The target is a universal stress protein from Actinoplanes, or possibly one domain of it. The site is a largely helical surface, where exposed leucines lie among glutamates and arginines, bordered by short loop and strand segments. The binder is a nanobody of 116 residues. All structures and outcomes described here are predicted by a model, and none has been measured.

Target sequence: MISSRVVLCGVDGSTTSLRAAMYAAGIARRERCRLVVAYVIAPGPFEWAVMGGGGLLAQLRAELSRTVEAEVRALVEDCPGTVTFVSRVGRPTDCLSAIADEVRADMVVVGVSRGWRRRCGVSVAAGLIRVGRWPVVVVP

Starting nanobody: EVQLVESGGGQVETGGSLRLSCQASGSILDFLLLAWFRQRPGKEREFVATISPRSGFTTYGSSVKGRFTISRDNAKSTVYLQMNSLKPEDTAVYYCYAYSSDDDSWGQGTQVTVSS

Here is the predicted structure of the unmutated complex.
Amino acid sequence: MISSRVVLCGVDGSTTSLRAAMYAAGIARRERCRLVVAYVIAPGPFEWAVMGGGGLLAQLRAELSRTVEAEVRALVEDCPGTVTFVSRVGRPTDCLSAIADEVRADMVVVGVSRGWRRRCGVSVAAGLIRVGRWPVVVVP
Amino acid sequence: EVQLVESGGGQVETGGSLRLSCQASGSILDFLLLAWFRQRPGKEREFVATISPRSGFTTYGSSVKGRFTISRDNAKSTVYLQMNSLKPEDTAVYYCYAYSSDDDSWGQGTQVTVSS
């Protein structure tokens, strides 16, 4: 019997974030919860002008999302509940907070991410703790 | 900063084959995705193929699926594009691209010309 509780895991595609997804899947398996994995693409000072506009950027982001989803699903294939994958472009703390509200997350799991820190200049885990609306699990 | 250097471009007749290489200055295992893009004359740059260096998952653009194969050699820090059954519409500058959560990089491009 799968409960209505939801574990949200934020990933940036790094090895640390994939470890966080495995940990979140373990929680969801033990608690018989739904797992939502959110890939957040943090916009940076990317060279979009050299890519020739929004069509190529959208295509690249779709391929990144497809790649991350495939890797995540391979890692969590034995999760007994539904695994939902979503992707968003934006500041990771803002995106994860919005998704957590949308899915009514009972907790948010994130790794210690250098990628989001480098692209956004702040710790996403610290940001989620400052919002203060969900238990936050930080996977090293 | 990771540098990417493409090679293997050139001229080939319709139906021919070419193998492009892209050498990275560091380990490709650090990247989430390695890719080939191309820019055909008068067109915007477009997606060709991707590979995850860690898992080996690949995807292909519809116009090249079945004809092109992306692969990598992690020990040599190299990604390849094997192009078979080439058509004049494959004429383009081909670009190598590497993406990680904290960095991304483009190669300078290599010209492929497919003659009738």

Residues are numbered sequentially along each chain, not by an antibody convention. At the start, the nanobody's Leu32 and Leu33 in CDR1 and Tyr99 in CDR3 gather around the target's Leu64. Its framework residues Phe37 and Phe47, with Tyr97 of CDR3, cover the target's Leu56, Gln59 and Leu60, while Arg54 of CDR2 forms a salt bridge with the target's Glu71. Every mutation is made in the nanobody and compared with the working design, the best one so far, which is initially this starting sequence.

With Leu32→Phe/Ser55→Asp, predicted affinity falls sharply. Leu32 rests against the target's Leu64 and Val68, and Ser55 in CDR2 has no stable partner, but the model cannot place the mutant with confidence. The ring may be too bulky, or the aspartate may be repelled by the target's Glu71; the two effects cannot be separated.

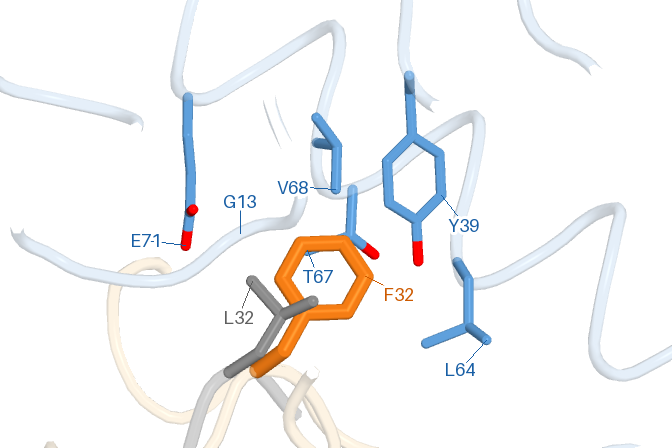
Leu32→Phe, with the old side chain in gray, the new one in orange and the target's residues, including Leu64, Val68 and Glu71, in blue. Here and below, any dashes link polar atoms that lie close in one sampled model; only those that persist from model to model count as bonds in the text.

Asp102→Tyr in CDR3 leaves predicted binding essentially unchanged. A salt bridge to the target's Arg114 gives way to contacts with Gly115 and Arg118, including a backbone hydrogen bond to the latter. The exchange appears to be even, and Asp102 stays.

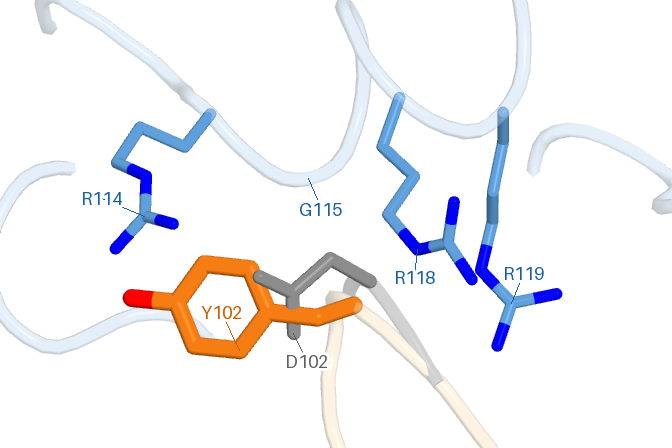
Asp102→Tyr beside the target's Arg114, Gly115 and Arg118.

The model finds Tyr97→Leu about neutral. The tyrosine lies against the target's Leu60, whereas the leucine meets Phe46, which the nanobody's Tyr99 now also touches. One hydrophobic contact seems to substitute for another, and the mutation is not kept.

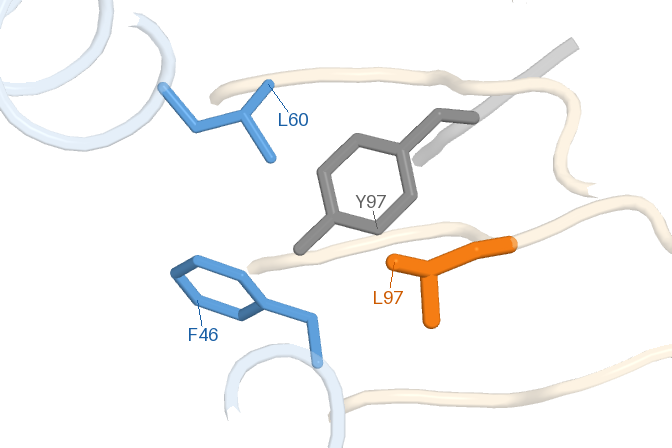
Tyr97→Leu with the target's Phe46 and Leu60.

Tyr99→Met is computed to be unfavorable. The tyrosine contacts the target's Leu64 and Arg119, and with methionine no reliable binding arrangement emerges. A flexible chain may be a poor substitute for a broad, rigid ring.

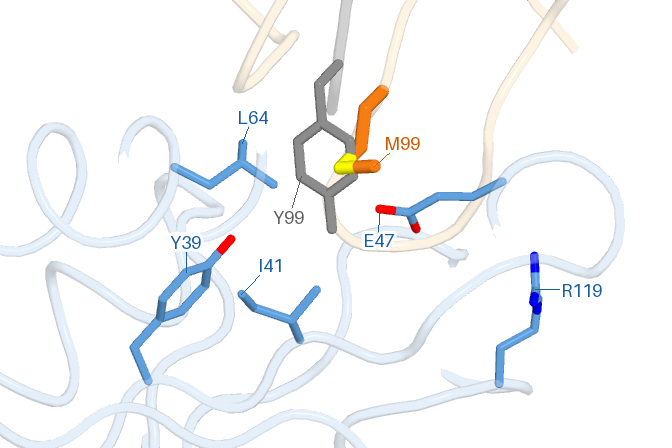
Tyr99→Met near the target's Tyr39, Ile41, Leu64 and Arg119.

Predicted affinity holds level with Asp104→Pro in CDR3. The aspartate only grazes the target's Phe46 and Arg119; the proline contacts Glu47, and the nanobody shifts on the surface. Its Ser101 gains a hydrogen bond to the target's Asp12 and its Asp102 meets Gly115, but its Tyr99 and Ser100 let go of Arg119. The rearrangement is not adopted.

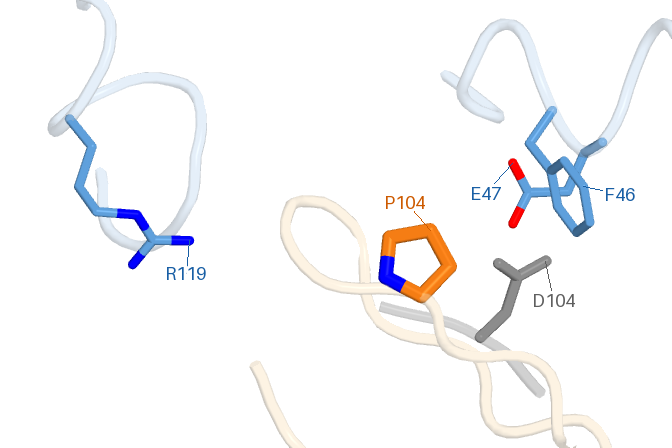
Asp104→Pro with the target's Phe46, Glu47 and Arg119.

The design carrying Tyr99→Leu is less likely to bind, by the model. As with methionine, the tyrosine's contacts with the target's Leu64 and Arg119 give way to an uncertain placement. Hydrophobicity alone seems insufficient here, which points to the tyrosine's shape or its hydroxyl.

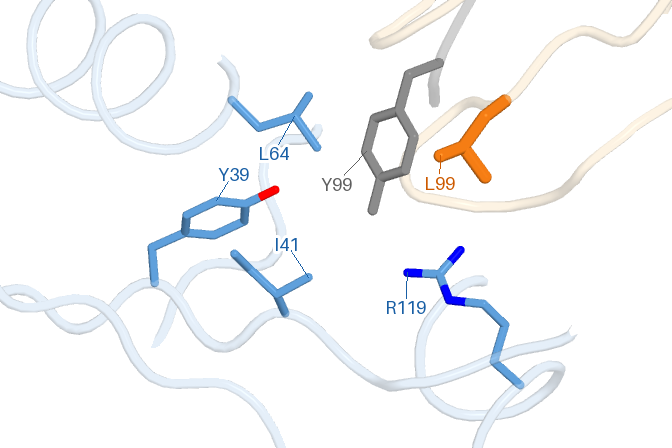
Tyr99→Leu near the target's Tyr39, Ile41, Leu64 and Arg119.

With Phe57→Arg/Ser101→Ala, predicted binding is improved. In CDR2, Phe57 has no lasting contact, whereas the arginine lies along the target's Arg66 despite their like charges. Ala101 keeps the serine's contact with the target's Asp12 but not with Ser14, and the nanobody's residues 99 to 101 all lose hold of Arg119. These contacts do not readily explain the gain, and neither mutation can be credited alone. Both enter the working design.

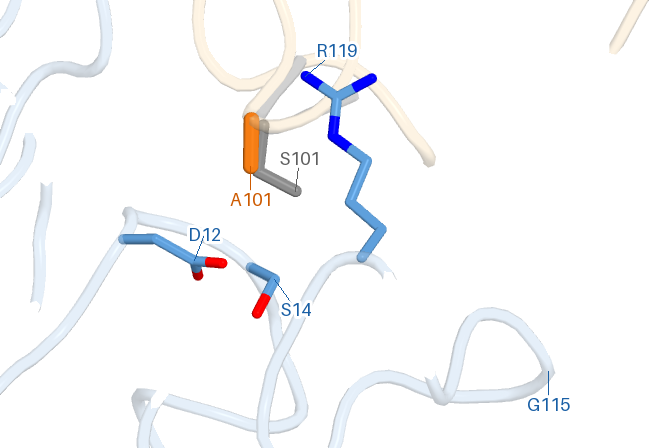
Ser101→Ala with the target's Asp12, Ser14, Gly115 and Arg119.

Asp104→Glu makes no appreciable difference to predicted binding. The aspartate, which in this working design touches the target's Glu47, is replaced by a longer acid that merely brushes Phe46. Elsewhere the nanobody's Phe47 and Arg54 gain contact with the target's Leu56 and Glu71, respectively, while its Thr59 loses a hydrogen bond to Glu63. Asp104 is retained.

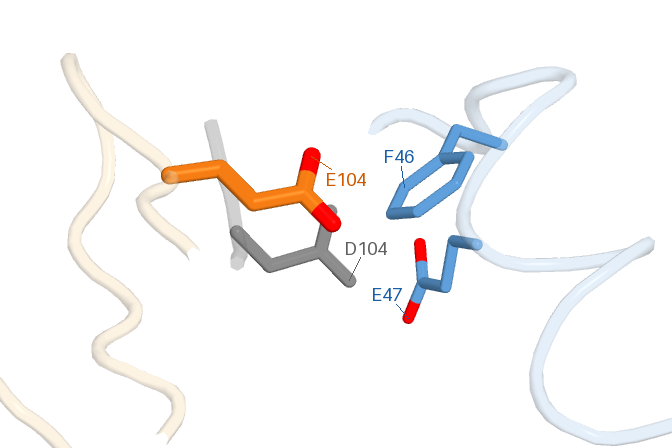
Asp104→Glu with the target's Phe46 and Glu47.

Predicted affinity rises sharply with Ser55→Leu. Where the serine makes no consistent contact, the leucine settles against the target's Ala70 and Glu71. It probably buries the alanine's methyl group and the aliphatic stem of the glutamate, since even a charged residue offers some nonpolar surface. Leu55 joins the working design.

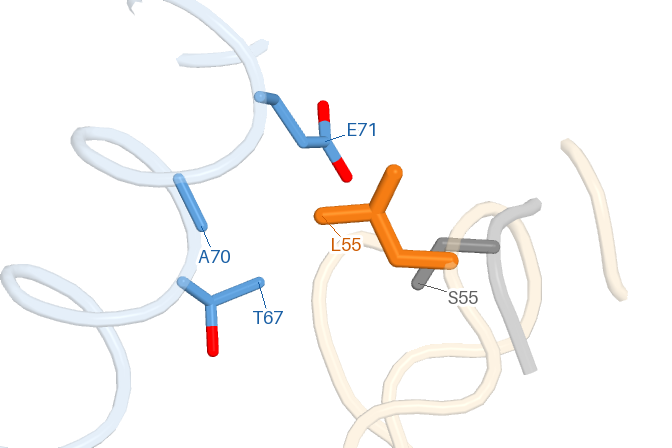
Ser55→Leu against the target's Thr67, Ala70 and Glu71.

For Ala101→Leu, predicted binding is reduced. The alanine now sits among the target's Asp12, Ser14 and Gly115, with a main-chain hydrogen bond to Arg117, and the leucine keeps only the first two contacts. The nanobody's Asp102 gains the target's Ala42, and its framework Trp106 moves from Val50 and Met51 to Trp48. The larger side chain probably prevents CDR3 from lying close to the target.

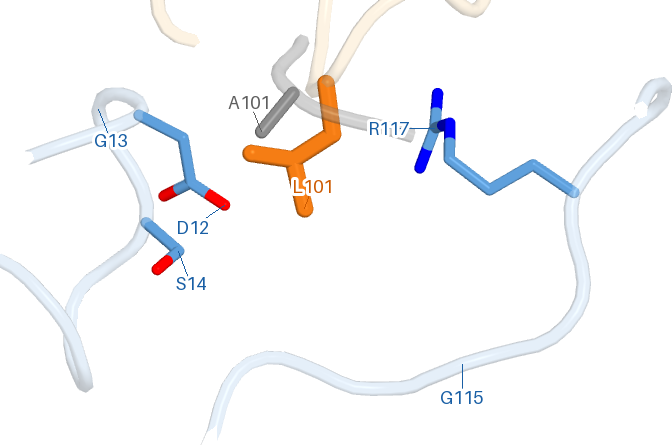
Ala101→Leu among the target's Asp12, Ser14, Gly115 and Arg117.

The model rates Leu55→Ile/Tyr99→Gln as unfavorable. Ile55 still touches the target's Glu71 but loses Ala70, and Gln99 keeps Leu64 but loses the tyrosine's current contact with Arg117. Either could be responsible, although the result agrees with the earlier replacements of Tyr99.

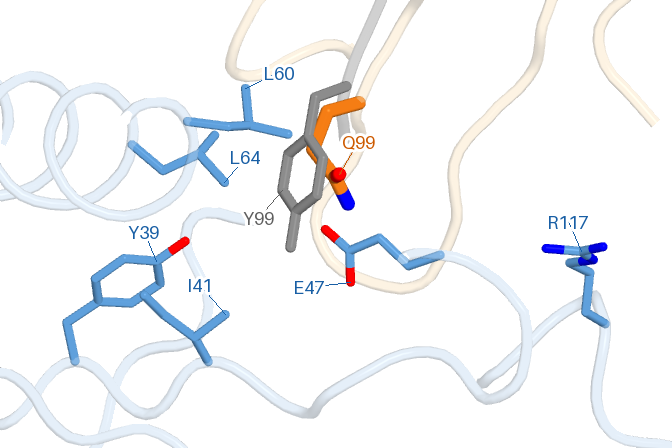
Tyr99→Gln near the target's Tyr39, Leu60, Leu64 and Arg117.

Leu32→Ile makes the nanobody more likely to bind, by the model. The side chain stays on the target's Leu64 and trades Val68 for Gly13 and Thr67. Because the two isomers are the same size, the gain is probably a matter of shape, with a branch close to the backbone fitting between the target's loop and helix. Ile32 is carried forward.

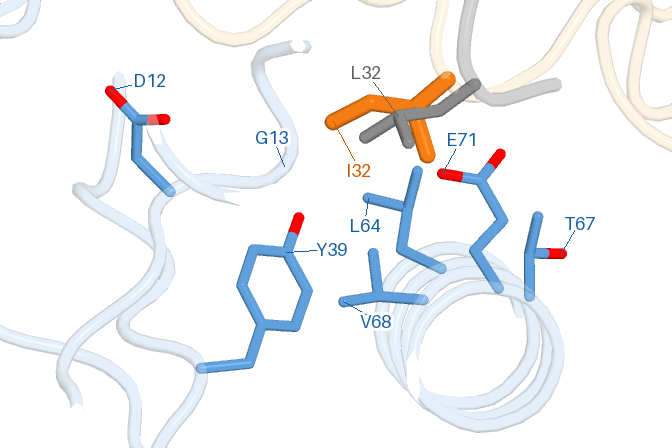
Leu32→Ile with the target's Gly13, Leu64, Thr67 and Val68.

Thr59→Asn in CDR2 is computed to be neutral. The threonine by now only skims the target's Glu63, whereas the asparagine lies against it and forms a hydrogen bond, and the nanobody's Thr50 also reaches it. An exposed hydrogen bond often does little more than replace one to water, which may be the case here. Thr59 stays.

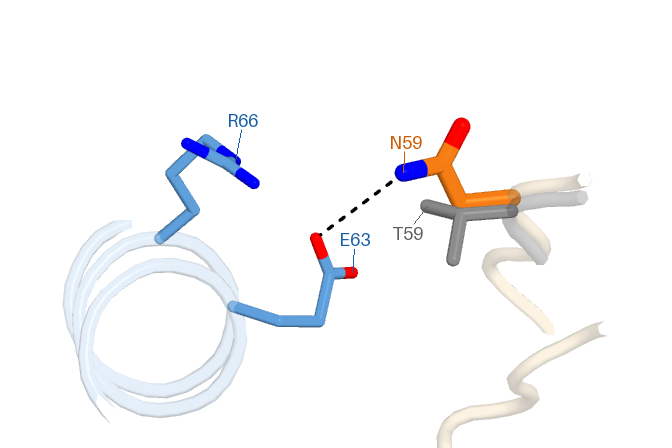
Thr59→Asn with the target's Glu63 and Arg66.

Predicted binding is about the same with Ile32→Thr. The threonine keeps the target's Leu64 and hydrogen-bonds to the backbone of Gly13, but gives up Thr67, and the nanobody's Ala101 loses Ser14. Threonine shares isoleucine's β-branch, and its polar contact may offset the lost nonpolar surface. The working design keeps Ile32.

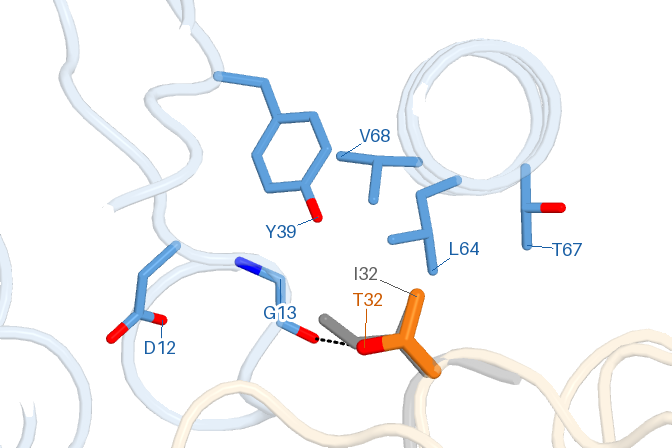
Ile32→Thr with the target's Gly13, Leu64 and Thr67.

Arg54→Ser/Arg57→Tyr is computed to be strongly unfavorable. In the working design, Arg54 bridges to the target's Glu71, touches Thr15 and hydrogen-bonds to the backbone of Gly13. Arg57, though still near Arg66, now pairs with Glu63 and hydrogen-bonds to Thr67. Of all this, Ser54 offers only a hydrogen bond to Glu71, and Tyr57 instead rests on Ala70.

The nanobody's Ile32 also loses the target's Leu64 and Thr67, and its Leu33 loses Glu63. New contacts from its Leu33, Phe47 and Ser52, to Thr67, Glu63 and Glu71 respectively, do not compensate. Losing two salt bridges is a plausible cause, though the share of each arginine is unknown.

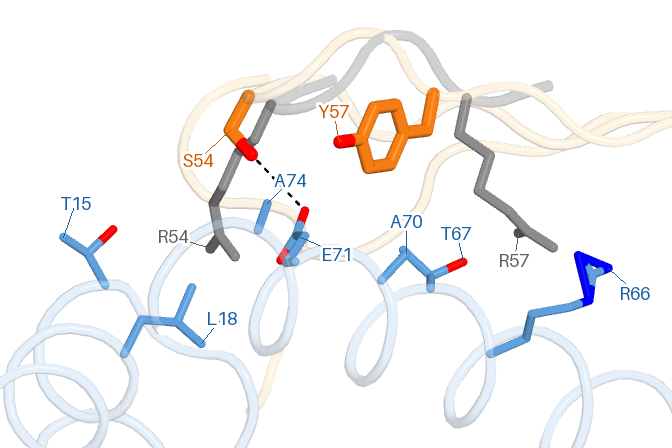
Arg54→Ser/Arg57→Tyr with the target's Thr15, Arg66, Thr67, Ala70 and Glu71.

With Asp102→Ser, predicted affinity scarcely moves. The aspartate here touches the target's Gly115 and hydrogen-bonds to its backbone, while the serine makes only glancing contact with that residue and the nearby arginines. Together with the tyrosine result, this suggests that the charge is dispensable. The mutation is not taken up.

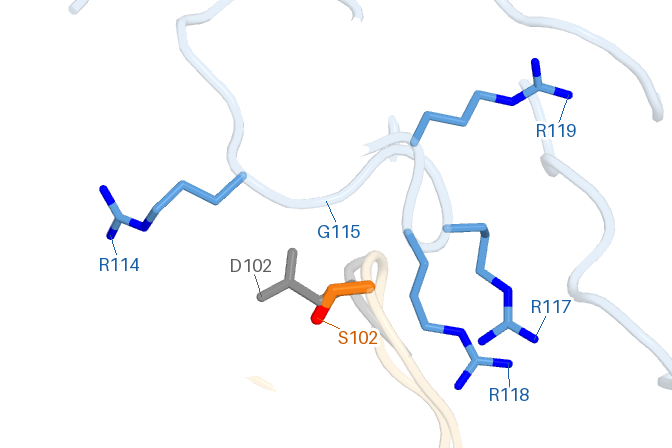
Asp102→Ser near the target's Arg114, Gly115, Arg117 and Arg118.

Leu29→Ser in CDR1 likewise leaves predicted binding unchanged. The leucine hardly reaches the target's Thr15 and the serine has no regular partner, as expected of a position on the rim of the interface. Leu29 remains.

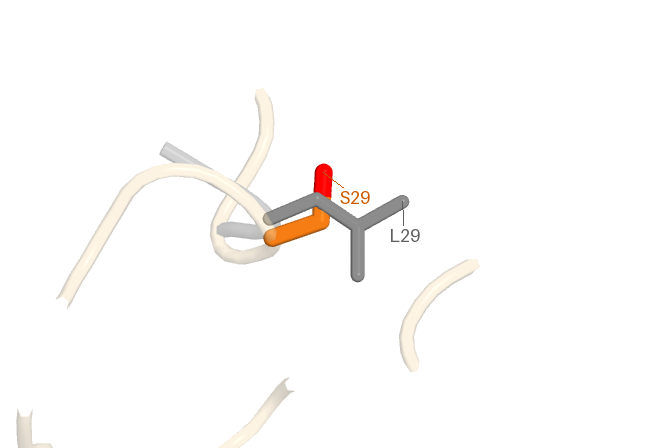
Leu29→Ser, with no target residue close enough to be drawn.

The model judges Ile32→Val about equal to the working design. Valine retains the target's Gly13 and Leu64 and loses Thr67, so that contact appears dispensable. Isoleucine, threonine and valine perform alike and all are β-branched, which supports branching as their advantage over leucine. Ile32 is kept.

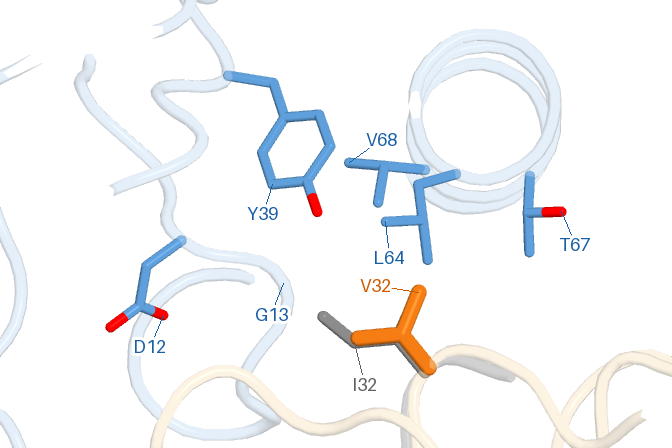
Ile32→Val with the target's Gly13, Leu64 and Thr67.

The best design overall carries Leu32→Ile/Ser55→Leu/Phe57→Arg/Ser101→Ala. Its predicted binding is greatly improved over the start, and the model places its interface with confidence.

Final nanobody: EVQLVESGGGQVETGGSLRLSCQASGSILDFILLAWFRQRPGKEREFVATISPRLGRTTYGSSVKGRFTISRDNAKSTVYLQMNSLKPEDTAVYYCYAYSADDDSWGQGTQVTVSS

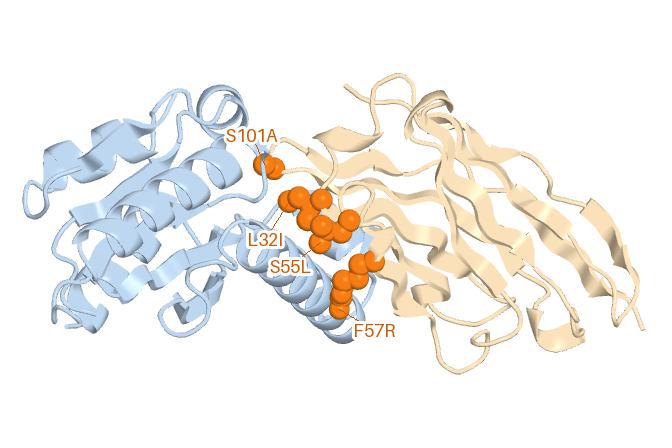
The whole final complex, with the target in pale blue, the nanobody in pale orange and the side chains that differ from the start as orange spheres.

For this target, the predictions favor a hydrophobic center flanked by complementary charges. The nanobody's positions 32, 33 and 99 surround the target's Leu64, with a compact β-branched residue preferred at 32 and tyrosine at 99. Its Phe37, Arg45, Phe47, Tyr97 and Trp106 cover the adjoining surface from the target's Val50 to Leu60, although of these only position 97 is varied, and it accepts leucine. In CDR2, leucine at 55 against the target's Ala70 and Glu71 gives the largest predicted gain from a single mutation, and arginines at 54 and 57 are favored as a pair, facing Glu71 and Glu63. Position 101 is best kept small beside the target's Asp12 and Ser14.

The predictions disfavor replacing Tyr99 with an aliphatic residue, enlarging position 101 to leucine, removing both CDR2 arginines, and combining phenylalanine at 32 with aspartate at 55. The nanobody's positions 29, 59, 102 and 104 tolerate the substitutions tried, and added contacts at this periphery bring no computed benefit.